The antibody fragment covered one face of a helix on a bacterial GYD domain-containing protein, together with the glycine-rich turn that leads into the next strand. All structures and binding outcomes described here were computed, and none was measured in an experiment.

Target: MPIYITLYNWTDQGIHNVKDAPARIRQTCQSAEAGGGRVLGVFLTMGQYDLVAISEVPDDETYAASLLAQGMMGNVRSTSLRAFSEEEFEGIVGRLP

Starting design: VH: EVQLQQSGVELVRAGSSVKMSCKASGYTFTSNQINWVKQRPGQGLEWIGYNHLKRGDATYNEKFKGKTTLTVDKSSNTAYMQLRSLTSEDSAVYFCARLALLNGEYTIDYWGQGTTLTVSS VL: DIQMTQIPSSLSASLGDRVSISCRASQDVLKYLNWYQQKPDGTIKLLIYFADKLQSGVPSRFSGSGSGTDYSLTISNLEQEDIATYFCQQNLIQPWTFGGGTKLEIK

Folding the sequences together gives this model.
């Protein structure tokens, strides 16, 4: 299953309603699980980004649909990092000449 | 033409186990998780949990975790629910139901016809 | 667990009437609220999802509204086929929970 790190910023609507965010995050994690994925961690962060999530997803299309659905709710905007586990990285290195 | 075809009426003795089936057709089976819902006669609905069809495990309502086992056979597009240590409290209609992505949220959209379980002493 | 309370538990109305069914959640469900119809033969179908969105193939005389803890299902221009029991359900926080149902009869 592909691994993604999702980096979020609040929209104006999202920060205005930030008291609802813990429940929305819980629901989003449950939706990711319902879609066949697994949430490895979610963090409120200080600095350039406001939230960081680490997840395993069933495929890229399911992940893309979840990002669009989150964006349509109007509370966050996201940037994605396709990630590889340490074990996967070892396998990638093993393919090098 | 999504269809969820459930196994027939079950009459079983208290203390035994039962395994009921839900066969899916009309869509790609692994793209939508299968939920299970209990309805006792004249009462409301209780969510039991759902199969994770790609992962191979399940998510359970804690209330049912010791009572139920949710499994899947991908080769036959069939989800299963096993109930164990049956009591009269387990007598109910059990539905399987598909999760679908509707407007960005996973929602139960199609339901099987239900399997009636009667537990006799 | 989020408790869902439906009012009324049963309802009798005439063909052509407009009826409303209330659903109250024990906490804010952020519009993560669905409505289901169970026909007398036991079959169940989705009517409304995300509080106010109409499922494909459902007649437009069905509508949903509400926010926070208070939601309603409205059926306008009641028809014979609307004889059923109606359930609300929250899908914000697992375990997902259903209301106790509202049985609708046509007099």
């Amino acid at each position: 299953m592909p691994i993604y790190i999702t980096l979020y910023n609040w929209t104006d609507q999202g920060i205005h309603n930030v008291k609802d965010a813990p429940a929305r995050i819980r629901q989003t994690c449950q939706s990711a699980e319902a879609g066949g994925g697994r949430v490895l961690g979610v963090f409120l962060t200080m600095g350039q980004y406001d939230l960081v999530a680490i997840s395993e997803v069933p495929d890229d299309e399911t992940y893309a649909a979840s990002l669009l659905a989150q964006g349509m709710m109007g509370n966050v905007r996201s940037t994605s990092l396709r990630a590889f586990s340490e074990e996967e990285f070892e396998g990638i290195v093993g393919r090098l000449p | 033409e999504v269809q969820l075809q459930q196994s027939g009426v079950e009459l079983v003795r208290a203390g035994s186990s039962v395994k009921m089936s839900c066969k899916a057709s009309g869509y790609t089976f692994t793209s939508n998780q299968i939920n299970w819902v209990k309805q006792r006669p004249g009462q409301g609905l209780e969510w039991i949990g759902y199969n994770h069809l790609k992962r191979g495990d399940a998510t359970y309502n804690e209330k049912f975790k010791g009572k139920t086992t949710l499994t899947v056979d991908k080769s036959s597009n069939t989800a299963y629910m096993q109930l164990r240590s049956l009591t009269s409290e387990d007598s109910a209609v059990y539905f399987c139901a598909r999760l679908a992505l509707l407007n960005g949220e996973y929602t139960i959209d199609y339901w099987g016809q239900g399997t009636t379980l009667t537990v006799s002493s | 667990d989020i408790q869902m309370t439906q009012i009324p538990s049963s309802l009798s109305a005439s063909l052509g009437d407009r009826v409303s069914i209330s659903c109250r959640a024990s906490q804010d469900v952020l519009k993560y609220l669905n409505w289901y119809q169970q026909k007398p033969d036991g079959t169940i179908k989705l009517l409304i999802y995300f509080a106010d969105k109409l499922q494909s193939g459902v007649p437009s005389r069905f509508s949903g509204s509400g926010s926070g803890t208070d939601y309603s299902l409205t059926i306008s221009n009641l028809e014979q086929e609307d004889i059923a029991t109606y359930f609300c359900q929250q899908n914000l926080i697992q375990p997902w929970t259903f209301g106790g149902g509202t049985k609708l009869e046509i007099k």

Numbering is sequential along each chain, and numbered residues without a chain label belong to the target. Each trial was built on the reference, the best design up to that point.

## Trial 1

Heavy-chain p.Asn103Ile + light-chain p.Tyr32Phe + p.Gln94Pro replaced an asparagine that grazed target Met72, a tyrosine hydrogen-bonded to Gln27, and a glutamine whose backbone bonded to Gln30. Predicted binding was much weaker. No reliable complex emerged, so the cause remained uncertain, although phenylalanine lacks the hydroxyl and proline cannot donate a backbone hydrogen bond.

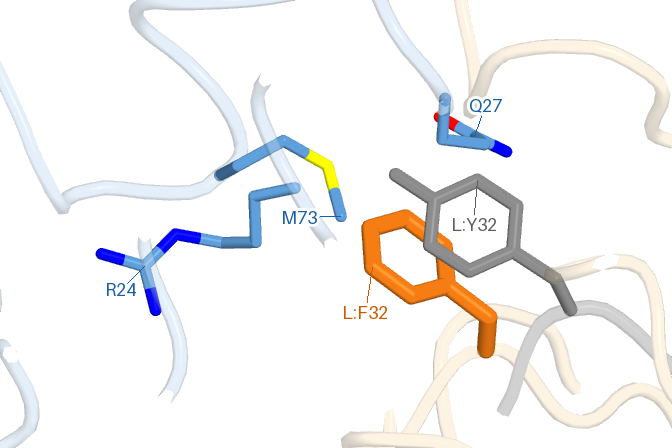
Light-chain p.Tyr32Phe is shown near Arg24, Gln27 and Met73, with the old side chain gray, the new one orange and target residues blue. These views use one predicted model apiece and draw its polar contacts as dashes; some don't hold up in repeat predictions, and the text doesn't count them.

## Trial 2

Heavy-chain p.Leu101Asn + light-chain p.Leu92Phe changed two leucines, the first without steady target contact and the second resting on Ala23 and Gln27. Computed binding went up, and this became the reference. The phenylalanine kept both partners, light-chain Ile93 reached Gln27, and light-chain Asp28 and Leu30 lost contact with Asp20. Broader packing or less repulsion between the aspartates may have helped.

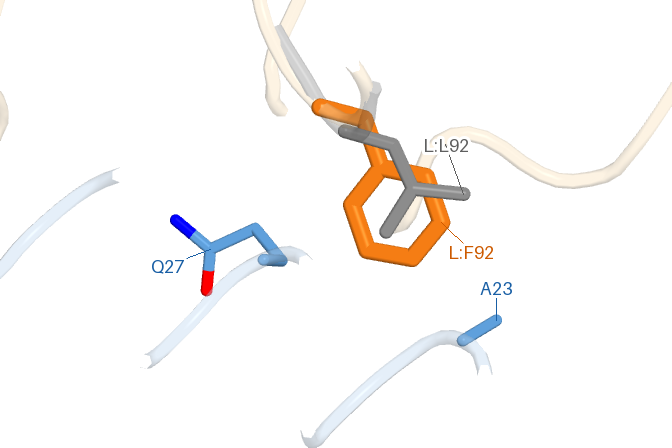
Light-chain p.Leu92Phe is shown with Ala23 and Gln27.

## Trial 3

In heavy-chain p.Asn32Phe + p.Glu105Thr + light-chain p.Ile93Leu, only the isoleucine had steady partners in the reference, Arg26 and Gln27. The swaps were predicted to be advantageous and were carried forward. Leucine touched the same pair and the other new residues made no lasting contact, leaving the gain unexplained.

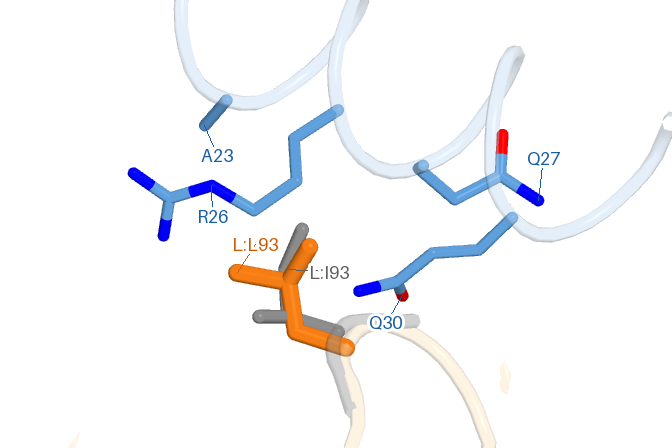
Light-chain p.Ile93Leu is shown with Arg26, Gln27 and Gln30.

## Trial 4

Heavy-chain p.Leu53Thr + p.Thr107Val + light-chain p.Ala51Thr altered residues with no consistent hold on the target. Predicted affinity was higher, making this the new reference. The replacements made no steady contacts either, so any effect was probably indirect, perhaps through loop shape.

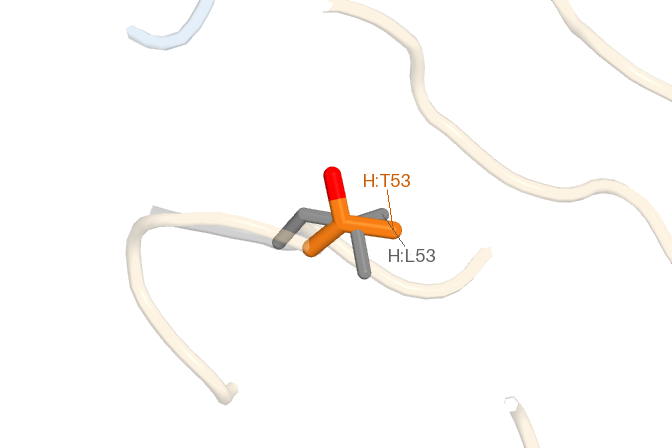
Heavy-chain p.Leu53Thr is shown with no target residue near enough to draw.

## Trial 5

Heavy-chain p.Tyr50Ile + p.Leu99Val centred on Ala34: the tyrosine lay against it and hydrogen-bonded to its backbone, while the leucine only brushed it. A large predicted loss left the reference unchanged. Isoleucine still touched Ala34, now joined by light-chain Trp96, but the tyrosine's hydrogen bond vanished, as did one from heavy-chain Gln33. Nonpolar contact apparently could not replace bonds to that backbone.

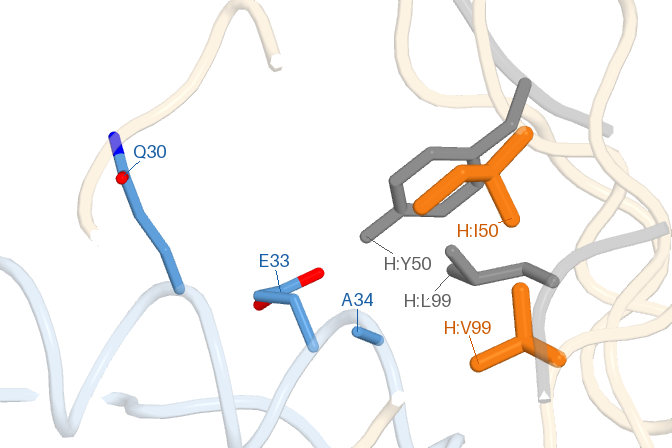
Heavy-chain p.Tyr50Ile + p.Leu99Val is shown with Gln30, Glu33 and Ala34.

## Trial 6

Heavy-chain p.Tyr50Asp + p.Tyr106Phe + light-chain p.Tyr32Arg removed tyrosines that, respectively, bonded to Ala34, covered Ser31, Ala34 and Gly35, and bonded to Gln27. Computed binding went down sharply. Aspartate scarcely reached Ala34, phenylalanine lost Ser31, and arginine found no steady partner. Heavy-chain Gln33 again lost its bond and light-chain Phe92 left Ala23, suggesting a loosened grip along the helix.

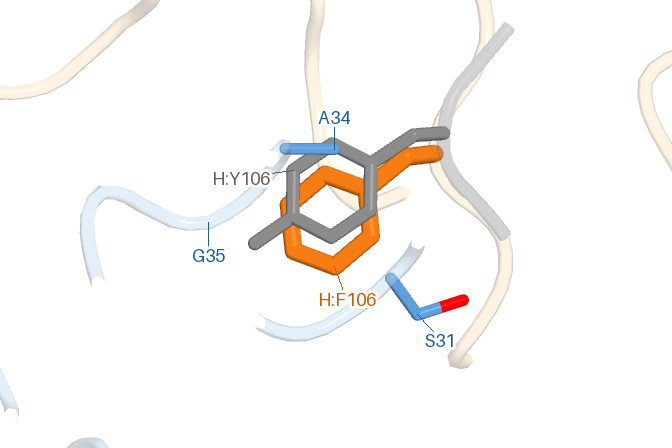
Heavy-chain p.Tyr106Phe is shown with Ser31, Ala34 and Gly35.

## Trial 7

Light-chain p.Leu30Arg + p.Tyr32Lys + p.Phe92Arg put positive charges in place of a leucine skimming Arg24, the tyrosine bonded to Gln27, and the ring over Ala23 and Gln27. Predicted affinity was far lower. Both arginines formed salt bridges with Asp20, and light-chain Arg92 bonded to Gln27, but the tyrosine's bond and the Ala23 contact disappeared. Aromatic packing may suit this patch better than positive charge, given nearby Arg24 and Arg26.

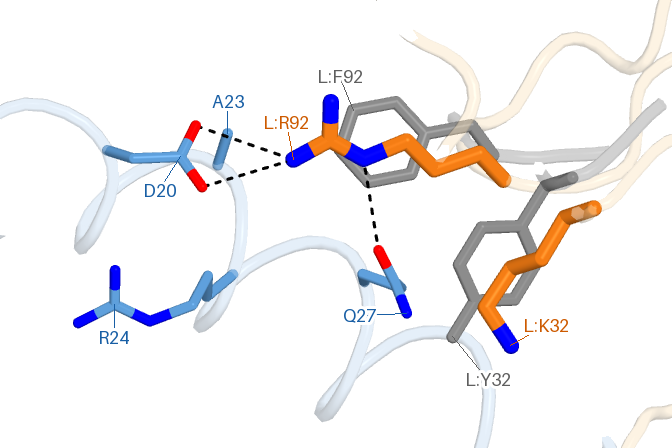
Light-chain p.Tyr32Lys + p.Phe92Arg is shown with Asp20, Ala23, Arg24 and Gln27.

## Trial 8

Heavy-chain p.Tyr50Asn + p.Arg55Tyr + light-chain p.Gln94Tyr changed the hydrogen-bond partners of Ala34 and Gln30, plus an arginine that paired with Glu33, bonded to the Gly37 backbone and lay near Arg38. The combination was predicted to be severely damaging. It could not be placed confidently on the target, so the loss of those polar links was only a plausible cause.

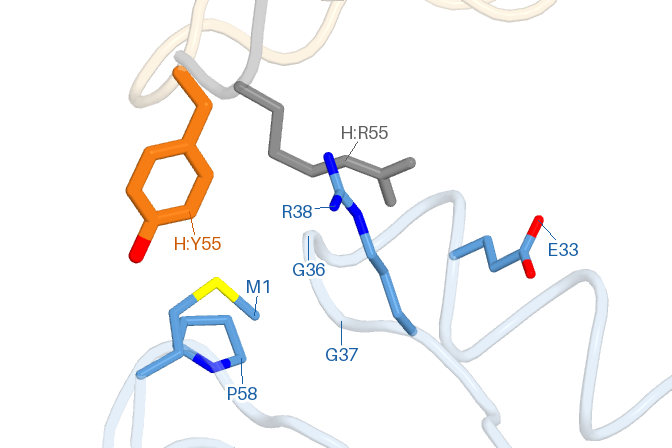
Heavy-chain p.Arg55Tyr is shown with Glu33, Gly37 and Arg38.

## Trial 9

Heavy-chain p.Tyr50Gln + p.Tyr106Val + light-chain p.Leu93Ile exchanged both tyrosines around Ala34 and restored the original isoleucine where leucine touched Arg26 and Gln27. Predicted binding was far weaker, with no dependable arrangement to inspect. Isoleucine had been accommodated earlier, which made the missing rings the likelier cause.

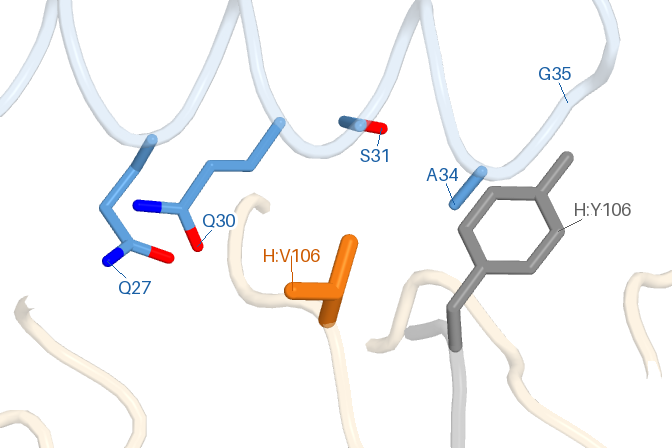
Heavy-chain p.Tyr106Val is shown with Ser31, Ala34 and Gly35.

## Trial 10

Heavy-chain p.Arg55Tyr + p.Asp57Leu + light-chain p.Phe92Trp replaced the reference's salt-bridge partners for Glu33 and Arg38 and enlarged the ring on Ala23 and Gln27. The predicted loss was large. Tyrosine touched Met1 instead, leucine had no steady partner, and tryptophan retained only Gln27. The uncharged replacements probably cost the complementary pairing around the turn.

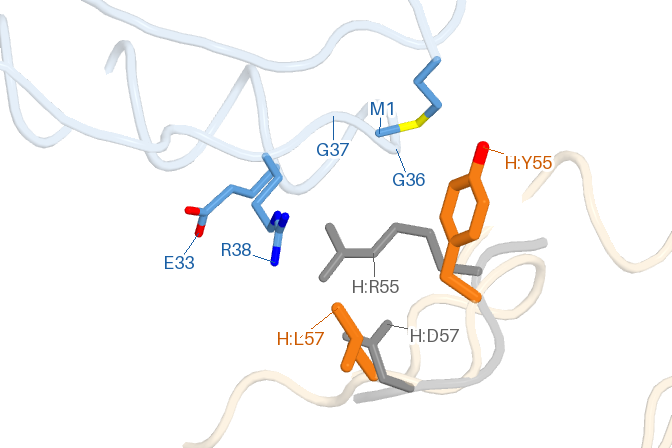
Heavy-chain p.Arg55Tyr + p.Asp57Leu is shown with Met1, Glu33 and Arg38.

## Trial 11

Light-chain p.Phe92Tyr + p.Leu93Tyr changed neighbours that shared Gln27 and touched Ala23 and Arg26, respectively. Computed binding went down. Light-chain Tyr93 kept the leucine's contacts and added packing and a backbone hydrogen bond at Ala23, but light-chain Tyr92 lost Ala23 and heavy-chain Tyr106 lost Ser31. The added bulk may have shifted the fit.

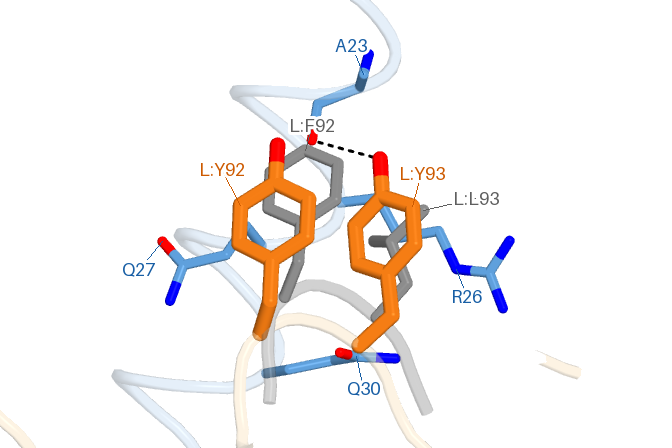
Light-chain p.Phe92Tyr + p.Leu93Tyr is shown with Ala23, Arg26 and Gln27.

## Trial 12

Heavy-chain p.Leu99Val + p.Tyr106Met + light-chain p.Leu93Phe altered the leucine grazing Ala34, the tyrosine over Ser31, Ala34 and Gly35, and the leucine against Arg26 and Gln27. Predicted affinity was much lower. The modelled complex was too uncertain to reveal which swap mattered.

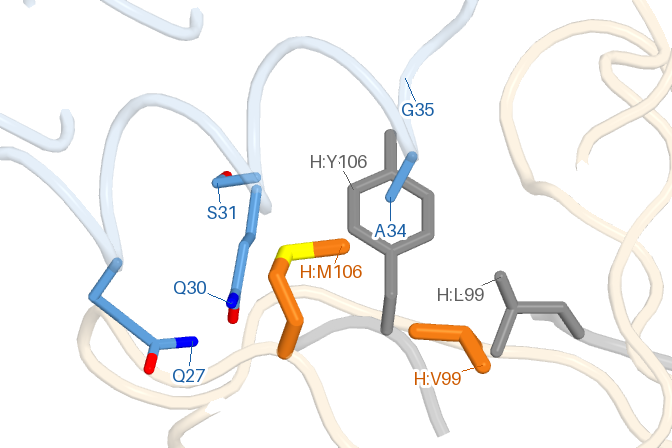
Heavy-chain p.Leu99Val + p.Tyr106Met is shown with Ser31, Ala34 and Gly35.

## Trial 13

Heavy-chain p.Asp57Pro + light-chain p.Phe92Trp + p.Gln94Asp replaced the aspartate paired with Arg38, the ring on Ala23 and Gln27, and the glutamine holding Gln30. This set was predicted to be highly damaging. The light-chain contacts survived, and tryptophan added Arg24. However, the Arg38 bridge was gone, and heavy-chain Arg55 left Glu33 and Gly37 for Met1, suggesting that proline had disturbed its loop.

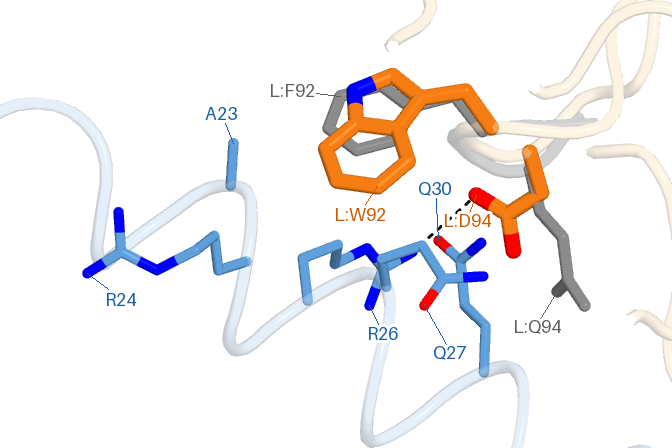
Light-chain p.Phe92Trp + p.Gln94Asp is shown with Ala23, Arg24, Gln27 and Gln30.

## Trial 14

Heavy-chain p.Tyr50Phe + p.Leu99Phe took the hydroxyl from the tyrosine bonded to Ala34 and enlarged the leucine that just reached it. Computed binding went down steeply. Both rings lay against Ala34, and heavy-chain Phe50 also touched Glu33, yet neither it nor heavy-chain Gln33 bonded to the Ala34 backbone. This pointed to the hydroxyl, although crowding by the second ring could not be excluded.

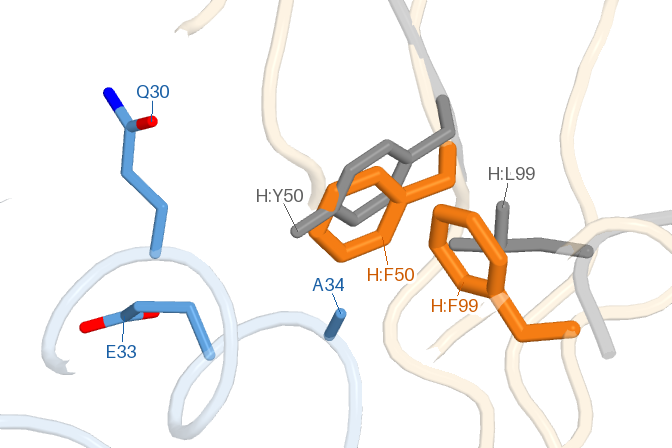
Heavy-chain p.Tyr50Phe + p.Leu99Phe is shown with Gln30, Glu33 and Ala34.

## Trial 15

Heavy-chain p.Tyr106Met + light-chain p.Tyr32Trp + p.Leu93Val changed the cover over Ser31, Ala34 and Gly35, the tyrosine bonded to Gln27, and the leucine on Arg26 and Gln27. A large predicted loss followed. Methionine kept its predecessor's partners, whereas tryptophan touched Gln27 without bonding and valine only skimmed Arg26 and Gln30. The lost bond and shorter reach were likely contributors.

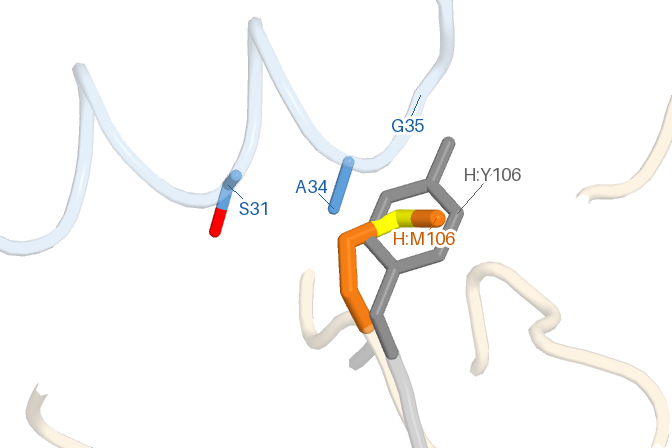
Heavy-chain p.Tyr106Met is shown with Ser31, Ala34 and Gly35.

## Trial 16

Heavy-chain p.Arg55Ile + p.Asp57Ser + p.Tyr106Arg replaced the charged partners of Glu33 and Arg38 and the ring over the helix end. Predicted binding was much weaker. The new arginine hydrogen-bonded to Ser31 and touched Ala34 but missed Gly35, while isoleucine and serine made no lasting contact. The added bonding seemingly could not repay the lost salt bridges.

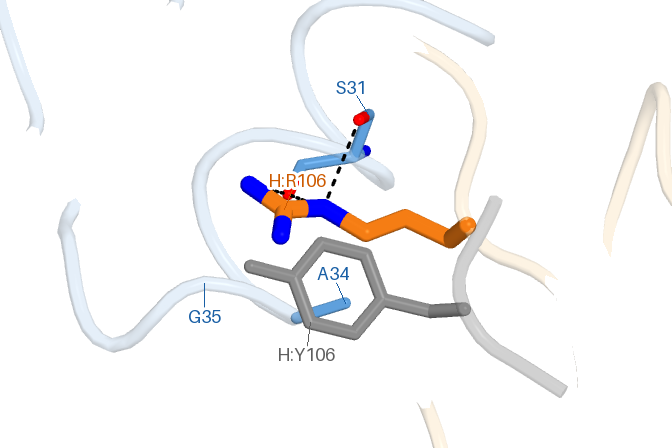
Heavy-chain p.Tyr106Arg is shown with Ser31, Ala34 and Gly35.

## What the predictions favored

The best design was the reference from trial 4, with predicted binding far stronger than at the start. It carried heavy-chain p.Asn32Phe + p.Leu53Thr + p.Leu101Asn + p.Glu105Thr + p.Thr107Val and light-chain p.Ala51Thr + p.Leu92Phe + p.Ile93Leu.

Final design: VH: EVQLQQSGVELVRAGSSVKMSCKASGYTFTSFQINWVKQRPGQGLEWIGYNHTKRGDATYNEKFKGKTTLTVDKSSNTAYMQLRSLTSEDSAVYFCARLANLNGTYVIDYWGQGTTLTVSS VL: DIQMTQIPSSLSASLGDRVSISCRASQDVLKYLNWYQQKPDGTIKLLIYFTDKLQSGVPSRFSGSGSGTDYSLTISNLEQEDIATYFCQQNFLQPWTFGGGTKLEIK

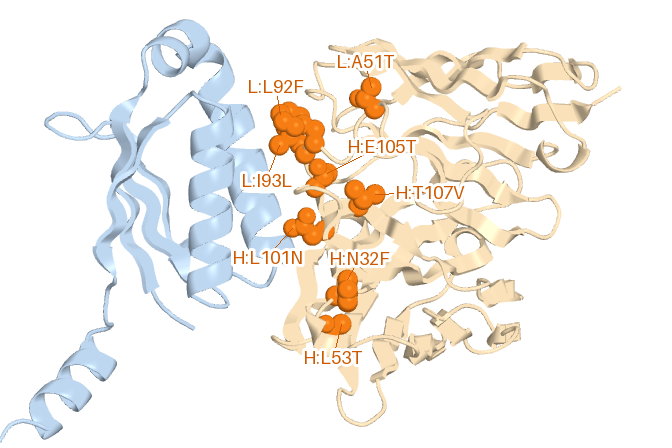
The final complex is shown with the target pale blue, the binder pale orange and side chains that differ from the start as orange spheres.

Because swaps always came in groups, individual preferences remained inferences. At the helix end, the predictions favored heavy-chain Tyr50 and Gln33 as hydrogen-bond partners for the Ala34 backbone, with the ring of heavy-chain Tyr106 over the small residues Ser31, Ala34 and Gly35. Around the turn they favored opposite charges: heavy-chain Arg55 for Glu33 and heavy-chain Asp57 for Arg38.

Along the helix, they favored light-chain Tyr32 bonding to Gln27, light-chain Phe92 and Leu93 packing across Ala23, Arg26 and Gln27, and a backbone bond from light-chain Gln94 to Gln30. Predicted gains came from sets that changed noncontacting loop positions, with at most a modest hydrophobic swap at the interface. The predictions argued against removing the tyrosine hydroxyls, neutralizing the charged pair, or trading the light-chain rings for positive charges, even when new contacts appeared in return.